A phenylalanine on one helix of the target, a DUF2267 domain-containing protein from Pseudomonas, offers its aromatic ring to a binder. The surrounding site mixes aliphatic side chains with lysines and acidic residues.

Target sequence: MHINVEELDQSVKQALQWIADVDERMGTRNRRLAMTSLQCTLQAVRRQLDPDQVARLAKCLPIPLKGAMFENWRPAAPSPATSRSEFLGRIEETVFRNLDISVERGVKASLEVMCKRIPAEVVAEFAGRLPFDLRSLWSNEPLPYPGHGAV

The starting design is a 93-residue minibinder that meets this site mainly through its first two helices.

Starting sequence: MTELEKKILNFARATDIFAEKVAEARKAGKINFDNKDLFDDISRGYKALKRVRKFLFGDSEDTEEELEKFLDKEMEVLKEGEKRLEEYKRENS

This is the structural model for those sequences.
């Protein structure tokens, strides 16, 4: 069975569409800035996840973007952020501190694109691992609370 | 399809398949998170695709030959990881 060159080209086109979507939502007309924002967001989400969940998320990414998520990953050392402020603060302390856009705006655009392009069951999985106060950052959620006044 | 393109696709698939096999083995109780070398192998496989991305986007100084040699080496490492996974599964079956 021949592997078709179209498969790799399609994966590259998908990666470029992800980056273009992020750039459009950020409003910058800067592909490099959009790619960096997406990479930082993928890495921050990775830090929230168990290694099995990381693998499932990575499988959903176009080939050019799979590597973006794993820079500096050490599975034995994850310490999930428990608040929006902590989650965003970690990103700002990395390469993001030298970018011409707020961390919040770059992360929001990136999360919205991830939710749009990743299967809903995988989105639900990683969204459930994010700090609750972060979920309202992206336009489609917060998740509803149960109305029964849980004990 | 060029030889490099085949190697990129094969390596990306092999990395995904290995990650799935590790996840299945953990779910079945054949390994656990103390088998850190397996998760390091997953991480290494996906990290290798960063170099592929740079090449595909024109941000790399690699020649096609250099990238092919790199992927050949990374595929060997991944296959050694698969061997260790199967050994762990037998030990715990």
């Amino acid at each position: 069975m021949h592997i078709n060159v179209e498969e790799l080209d399609q994966s590259v086109k998908q990666a470029l569409q992800w980056i273009a979507d992020v750039d459009e939502r950020m409003g910058t007309r800067n592909r490099r800035l959009a790619m960096t924002s997406l990479q930082c967001t993928l890495q921050a989400v990775r830090r929230q996840l168990d290694p099995d969940q990381v693998a499932r998320l990575a499988k959903c990414l176009p080939i050019p973007l799979k590597g973006a998520m794993f820079e500096n990953w050490r599975p034995a050392a994850p310490s999930p952020a428990t608040s929006r402020s902590e989650f965003l603060g970690r990103i700002e302390e990395t390469v993001f501190r030298n970018l011409d856009i707020s961390v919040e705006r770059g992360v929001k655009a990136s999360l919205e694109v991830m939710c749009k392009r990743i299967p809903a069951e995988v989105v639900a999985e990683f969204a459930g691992r994010l700090p609750f106060d972060l979920r309202s950052l992206w336009s489609n959620e917060p998740l509803p609370y149960p109305g029964h006044g849980a004990v | 399809m060029t030889e490099l393109e085949k190697k990129i696709l094969n390596f990306a698939r092999a990395t995904d398949i290995f990650a799935e096999k590790v996840a299945e083995a953990r779910k079945a109780g054949k390994i656990n998170f103390d088998n850190k070398d397996l998760f390091d192998d997953i991480s290494r496989g996906y990290k290798a695709l960063k170099r592929v991305r740079k090449f595909l986007f024109g941000d790399s100084e690699d020649t096609e030959e250099e990238l092919e040699k790199f992927l050949d080496k990374e595929m060997e490492v991944l296959k050694e990881g698969e061997k260790r996974l199967e050994e762990y599964k037998r030990e715990n079956s």

All structures and outcomes here are model predictions, and experiments might show something different. Each variant carries one substitution and is compared with the parent, the best design up to that point.

## Variant 1: Ile8 to tryptophan

We begin with tryptophan in place of Ile8, which sits on the binder's first helix against target Leu8. The predicted effect is reduced target engagement, so isoleucine stays. The indole keeps that contact and reaches target Ile63 and Pro64, but binder Leu9 loses target Glu7 and Leu8, and binder Phe57 loses target Leu16. A bulky ring here probably unsettles the surrounding packing.

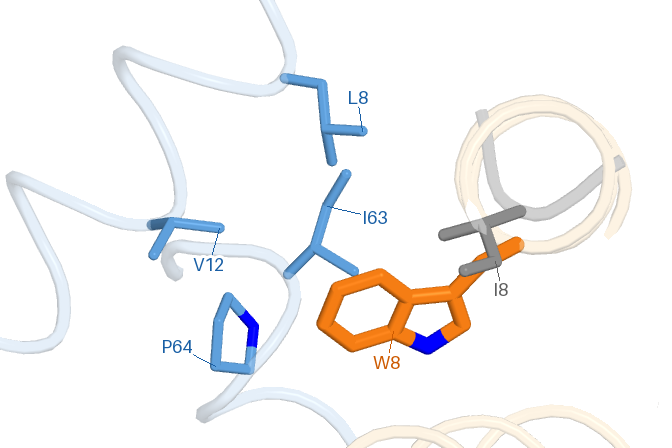
Tryptophan (orange) in place of Ile8 (gray), with target Leu8, Val12, Ile63 and Pro64 in blue. These views use one predicted model apiece and draw its polar contacts as dashes; the discussion ignores those that don't recur across predictions.

## Variant 2: Ala23 to asparagine

Next is asparagine in place of Ala23, a first-helix residue touching target Asp52. The model suggests that affinity stays where it was, and alanine is kept. Asparagine touches the same aspartate, apparently gaining nothing from its amide.

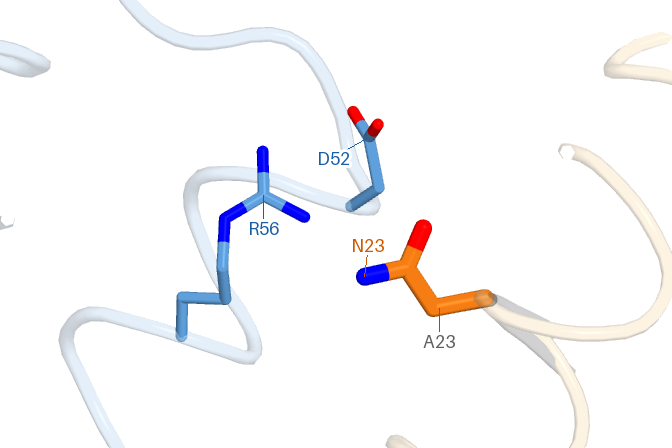
Asparagine in place of Ala23, with target Asp52 and Arg56.

## Variant 3: Tyr46 to valine

On the second helix, valine goes in place of Tyr46, whose ring lies against target Ala58, Lys66 and Phe70. In silico, affinity declines sharply, and the parent stands. No reliable bound arrangement emerges, so there are no new contacts to interpret. Valine branches right beside the backbone, and that shape may fit poorly where this helix meets the target.

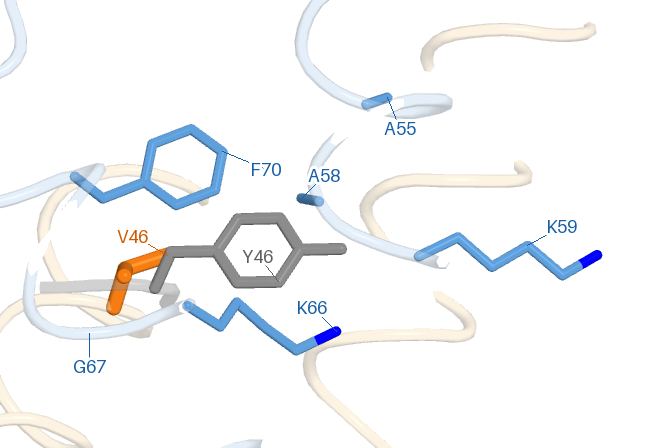
Valine in place of Tyr46, with target Ala58, Lys66, Gly67 and Phe70.

## Variant 4: Ile8 to tyrosine

This variant has tyrosine in place of Ile8, the binder residue resting on target Leu8. The likely effect is much weaker predicted binding, so isoleucine again stays. The binder cannot be placed on the target with any certainty. Together with the tryptophan result, this suggests that a large aromatic ring suits this spot less well than a compact aliphatic group.

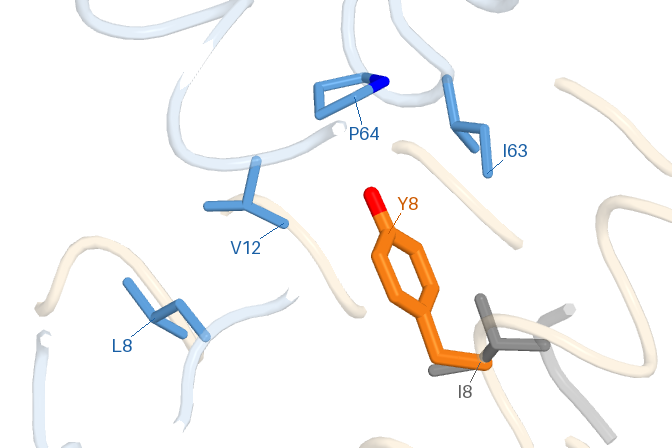
Tyrosine in place of Ile8, with target Leu8, Val12, Ile63 and Pro64.

## Variant 5: Tyr46 to tryptophan

Tryptophan in place of Tyr46 enlarges the ring that meets target Ala58, Lys66 and Phe70. Binding is expected to decrease, and the substitution is set aside. The indole touches target Phe70 and Trp73 but leaves Ala58 and Lys66. The binder also shifts, with its Lys27 taking over from Arg26 in the salt bridge to target Asp52. The extra bulk seems to force a less favorable seating.

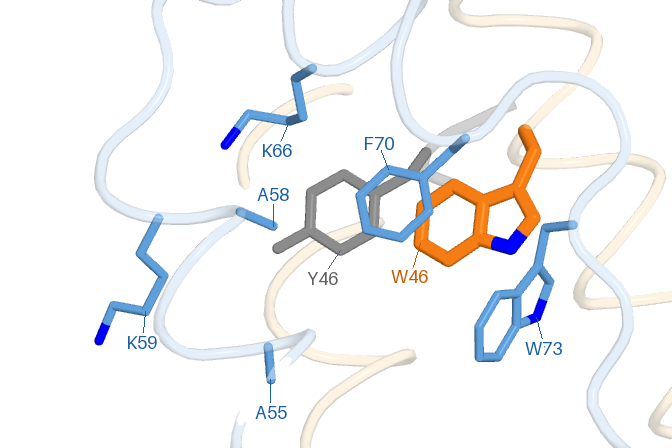
Tryptophan in place of Tyr46, with target Ala58, Lys66, Phe70 and Trp73.

## Variant 6: Glu5 to alanine

Early in the first helix, alanine goes in place of Glu5, which leans on target Leu8. The predicted effect is improved engagement, and this variant becomes the parent. Ala5 settles against target Val5, while binder Met1 leaves that valine and binder Arg13 loses its salt bridge to target Glu7. A small, helix-favoring, nonpolar residue probably suits this hydrophobic patch better than a carboxylate does.

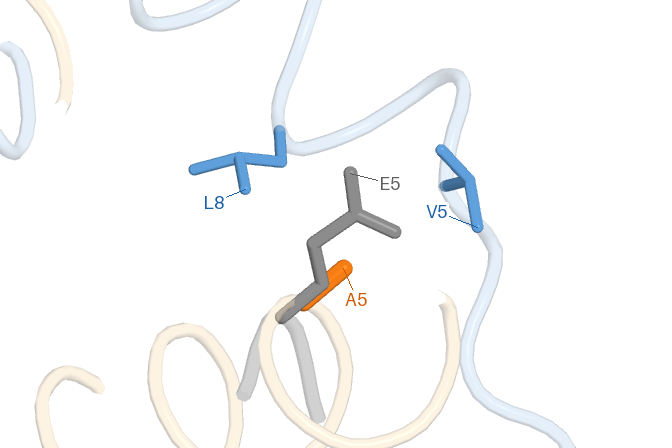
Alanine in place of Glu5, with target Val5 and Leu8.

## Variant 7: Phe57 to leucine

Now consider leucine in place of Phe57, which extends from the second helix to target Leu16, Ile19 and Pro64. The model suggests that this leaves affinity lower than before, so phenylalanine is retained. Leucine reaches only target Leu16. It is hydrophobic too, but appears too small to span the patch that the ring covers.

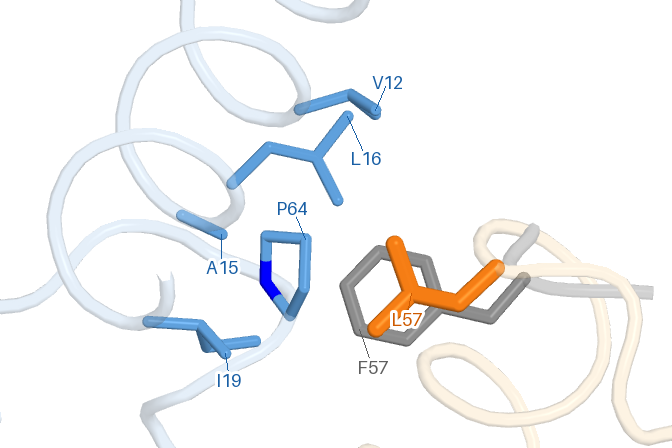
Leucine in place of Phe57, with target Leu16, Ile19 and Pro64.

## Variant 8: Lys6 to methionine

Methionine in place of Lys6 removes the charge from a first-helix residue that touches target Ile3 in the parent. In silico, affinity is on par with the parent, which is kept. Methionine only grazes target Asn4, so its nonpolar chain probably finds little surface to cover.

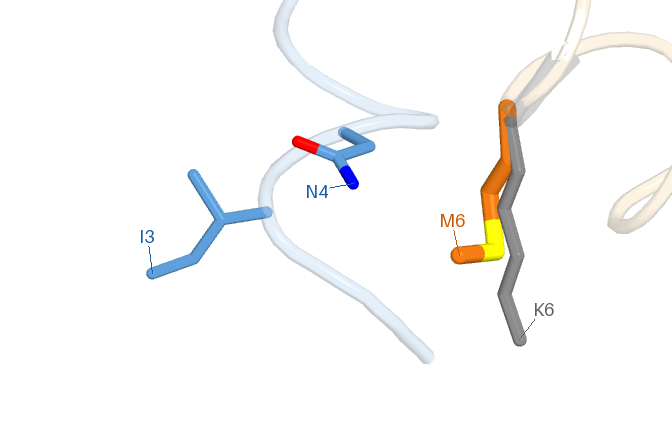
Methionine in place of Lys6, with target Ile3 and Asn4.

## Variant 9: Ala23 to lysine

Lysine in place of Ala23 brings a positive charge to the position touching target Asp52. Predicted binding is neither stronger nor weaker, and alanine remains. Lysine contacts the aspartate but also lies near positively charged target Arg56, so attraction and repulsion may cancel. Elsewhere, binder Arg13 regains its salt bridge to target Glu7, while binder Glu20 loses its bridge to target Lys59.

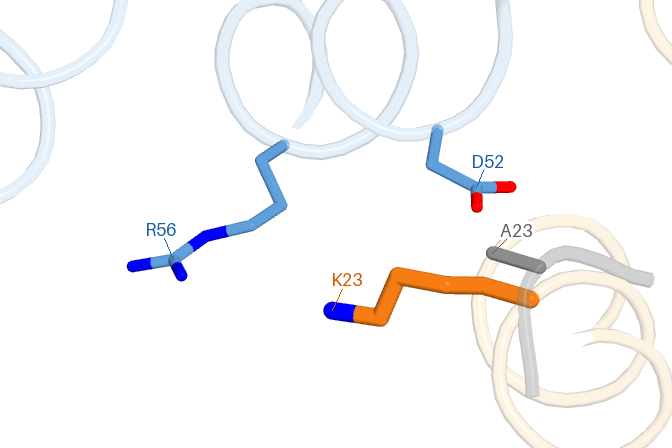
Lysine in place of Ala23, with target Asp52 and Arg56.

## Variant 10: Glu20 to alanine

Here alanine stands in place of Glu20, the first-helix acid paired with target Lys59. Binding is expected to stay level, and the parent is unchanged. Alanine makes no lasting contact with the target. The salt bridge seems to contribute little, as often happens when water competes for both charges.

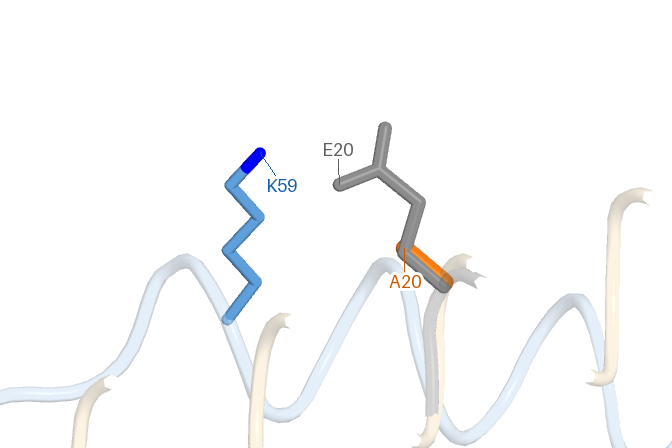
Alanine in place of Glu20, with target Lys59.

## Variant 11: Asp16 to lysine

One helical turn away, lysine goes in place of Asp16, which touches target Lys59 and forms a salt bridge with target Lys66. The predicted effect is greatly reduced engagement, so aspartate stays. The variant yields no dependable bound structure. Charge reversal plausibly replaces an attraction with repulsion from these target lysines.

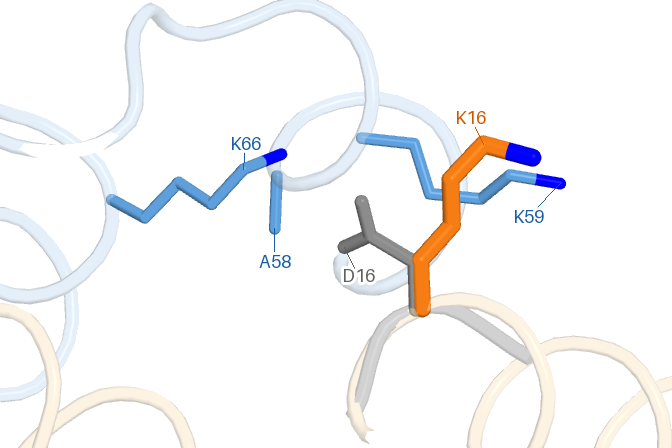
Lysine in place of Asp16, overlaid on the parent's pose, with target Ala58, Lys59 and Lys66.

## Variant 12: Lys6 to glutamate

Glutamate in place of Lys6 reverses the charge beside target Ile3. The model suggests that affinity is essentially unchanged, and lysine is kept. Glutamate just brushes target Val5. Binder Arg13 pairs with target Glu7 again, while binder Lys50 loses its pairing with target Glu71. Since positive, neutral and negative residues fare alike, binder position 6 is probably peripheral.

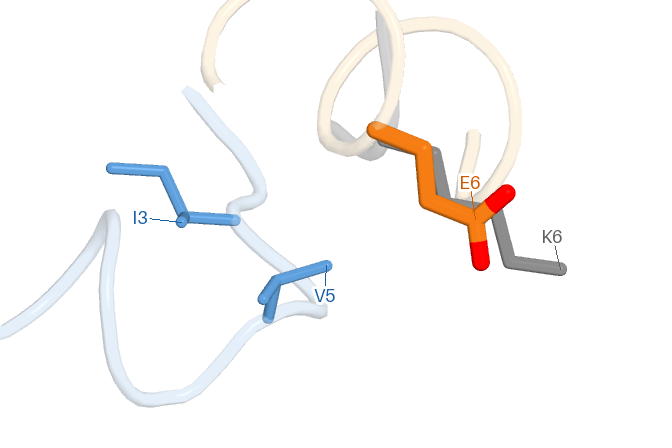
Glutamate in place of Lys6, with target Ile3 and Val5.

## Variant 13: Leu9 to tryptophan

Next comes tryptophan in place of Leu9, a first-helix residue lying against target Ile3, Glu7 and Leu8. In silico, affinity roughly matches the parent's, so leucine remains. The indole keeps target Glu7 and exchanges Ile3 and Leu8 for Ile63. Hydrophobic contact seems to be relocated with no net benefit.

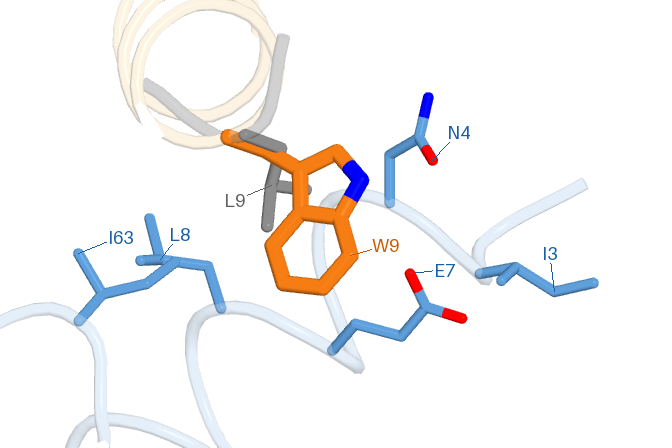
Tryptophan in place of Leu9, with target Ile3, Glu7, Leu8 and Ile63.

## Variant 14: Ala23 to arginine

Arginine in place of Ala23 sets a long basic side chain where a methyl group meets target Asp52. The likely result, as computed, is binding that is neither stronger nor weaker, and the parent stands. Arginine touches target Asp52 and Arg56, and the salt bridges elsewhere rearrange as they do with lysine. Again, the nearby like charge may offset any attraction.

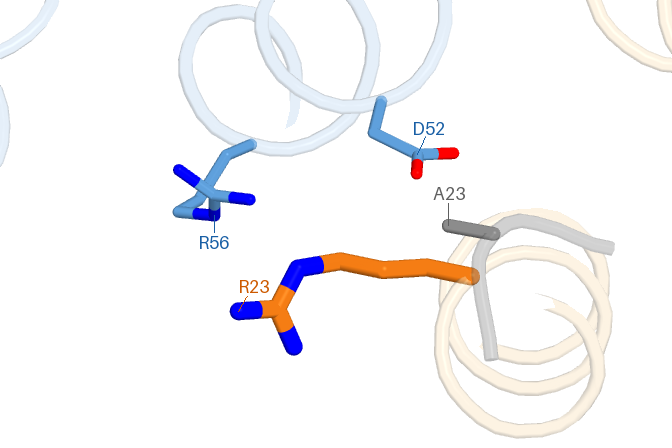
Arginine in place of Ala23, with target Asp52 and Arg56.

## Variant 15: Ser43 to arginine

On the second helix, arginine goes in place of Ser43, which only skims target Phe70 and Trp73. Binding is expected to increase, and Arg43 joins Ala5 in the new parent. Arginine lies against target Trp73 and hydrogen-bonds to its backbone, while binder Thr2 gains contact with target Val5. The gain probably comes from reach, since the long side chain provides packing surface and delivers a donor to a backbone carbonyl.

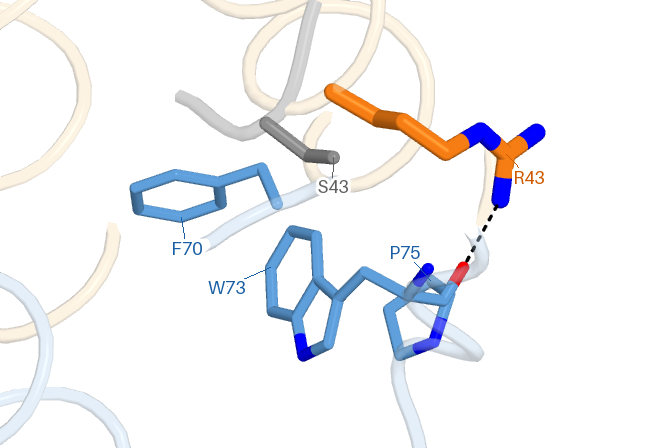
Arginine in place of Ser43, with target Phe70, Trp73 and Pro75.

## Variant 16: Tyr46 to glycine

Glycine in place of Tyr46 removes the side chain that meets target Ala58, Lys66 and Phe70. The predicted effect is improved engagement, and Gly46 is carried forward. Glycine itself only lightly touches target Gly67, Phe70 and Glu71. However, binder Thr15 and Ala19 now meet target Phe70, and binder Arg43 reaches target Asn72, although binder Phe39 loses target Trp73.

Glycine usually destabilizes a helix, but here it may open a recess for the target's phenylalanine that valine or an aromatic ring would obstruct. The comparison is imperfect, because the valine and tryptophan variants lack Ala5 and Arg43.

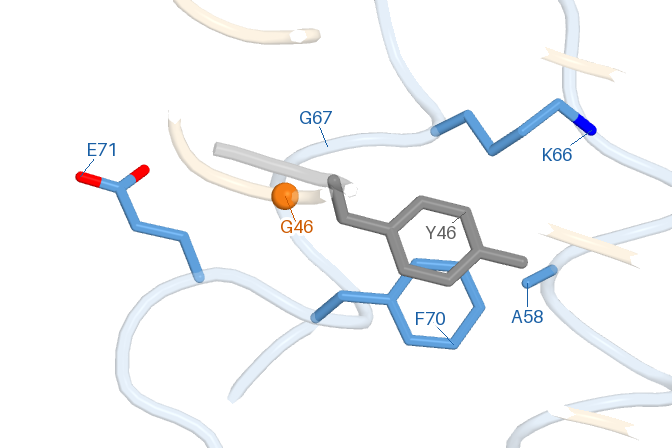
Glycine in place of Tyr46, with target Ala58, Lys66, Gly67, Phe70 and Glu71.

## Variant 17: Phe33 to methionine

In the loop between the binder's first two helices, methionine goes in place of Phe33, which contacts target Pro51, Pro75 and Ala76. The model suggests that this leaves affinity where it was, and phenylalanine stays. Methionine finds no consistent partner on the target, while binder Phe39 regains target Trp73. The loop contacts may matter little, or that recovery may compensate.

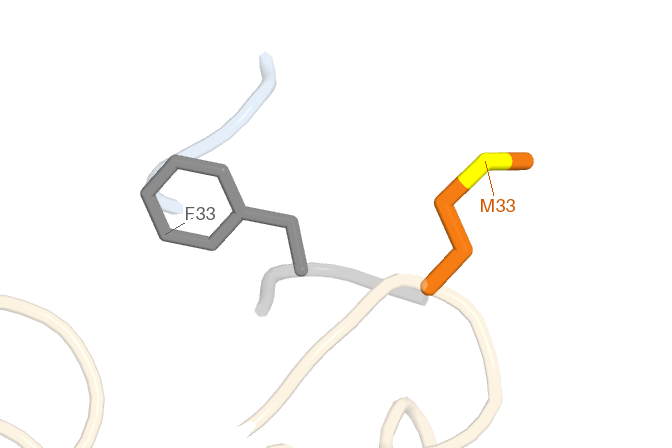
Methionine in place of Phe33, with the parent binder overlaid on the variant's pose and no target residue near enough to draw.

## Variant 18: Phe33 to leucine

Leucine in place of Phe33 puts a branched aliphatic group where the ring meets target Pro51, Pro75 and Ala76. In silico, affinity is on par with the parent, which is retained. Leucine keeps target Pro75 and Ala76 but loses Pro51. As with methionine, an aromatic ring appears unnecessary here.

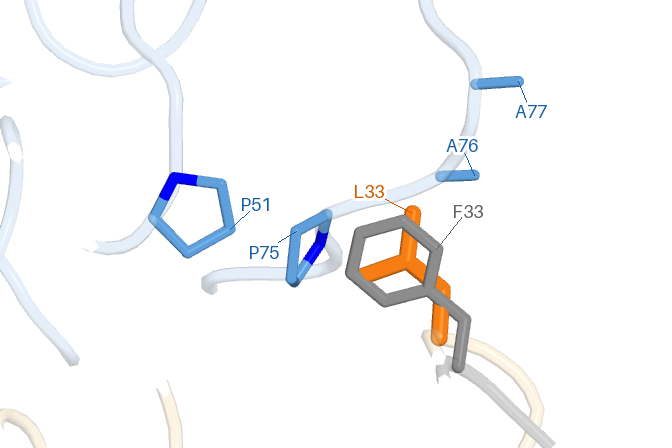
Leucine in place of Phe33, with target Pro51, Pro75, Ala76 and Ala77.

## What the target asks of a binder

The best design overall has alanine in place of Glu5, arginine in place of Ser43 and glycine in place of Tyr46. It is predicted to bind far better than the starting design, and its interface is modelled with confidence.

Final sequence: MTELAKKILNFARATDIFAEKVAEARKAGKINFDNKDLFDDIRRGGKALKRVRKFLFGDSEDTEEELEKFLDKEMEVLKEGEKRLEEYKRENS

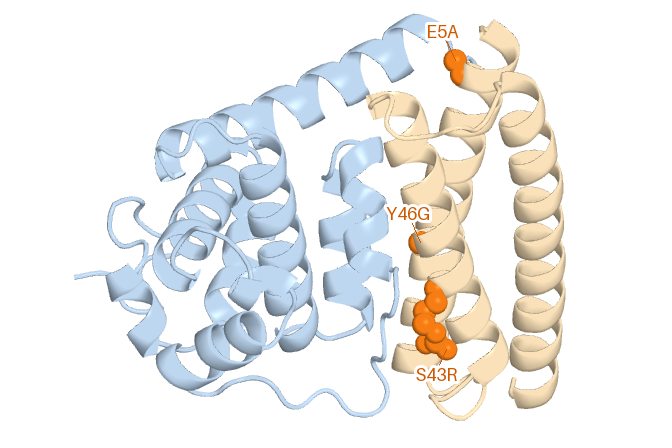
The final complex, with the target in pale blue, the binder in pale orange and the side chains that differ from the start as orange spheres.

The predictions favor a binder that leaves room for target Phe70, with glycine at binder position 46 and binder Thr15, Ala19 and Ile42 against the ring. Nearby, they favor arginine at binder position 43, reaching the backbone of target Trp73. The target's aliphatic surfaces are best served by a small nonpolar residue at binder position 5, a compact aliphatic one at 8 and an aromatic ring at 57. Aspartate at binder position 16 complements target Lys59 and Lys66.

Binder positions 6, 9, 20, 23 and 33 tolerate the substitutions tried, with no predicted gain. The predictions argue against large aromatic residues at binder position 8, valine or tryptophan at 46, the smaller leucine at 57, and a positive charge at 16.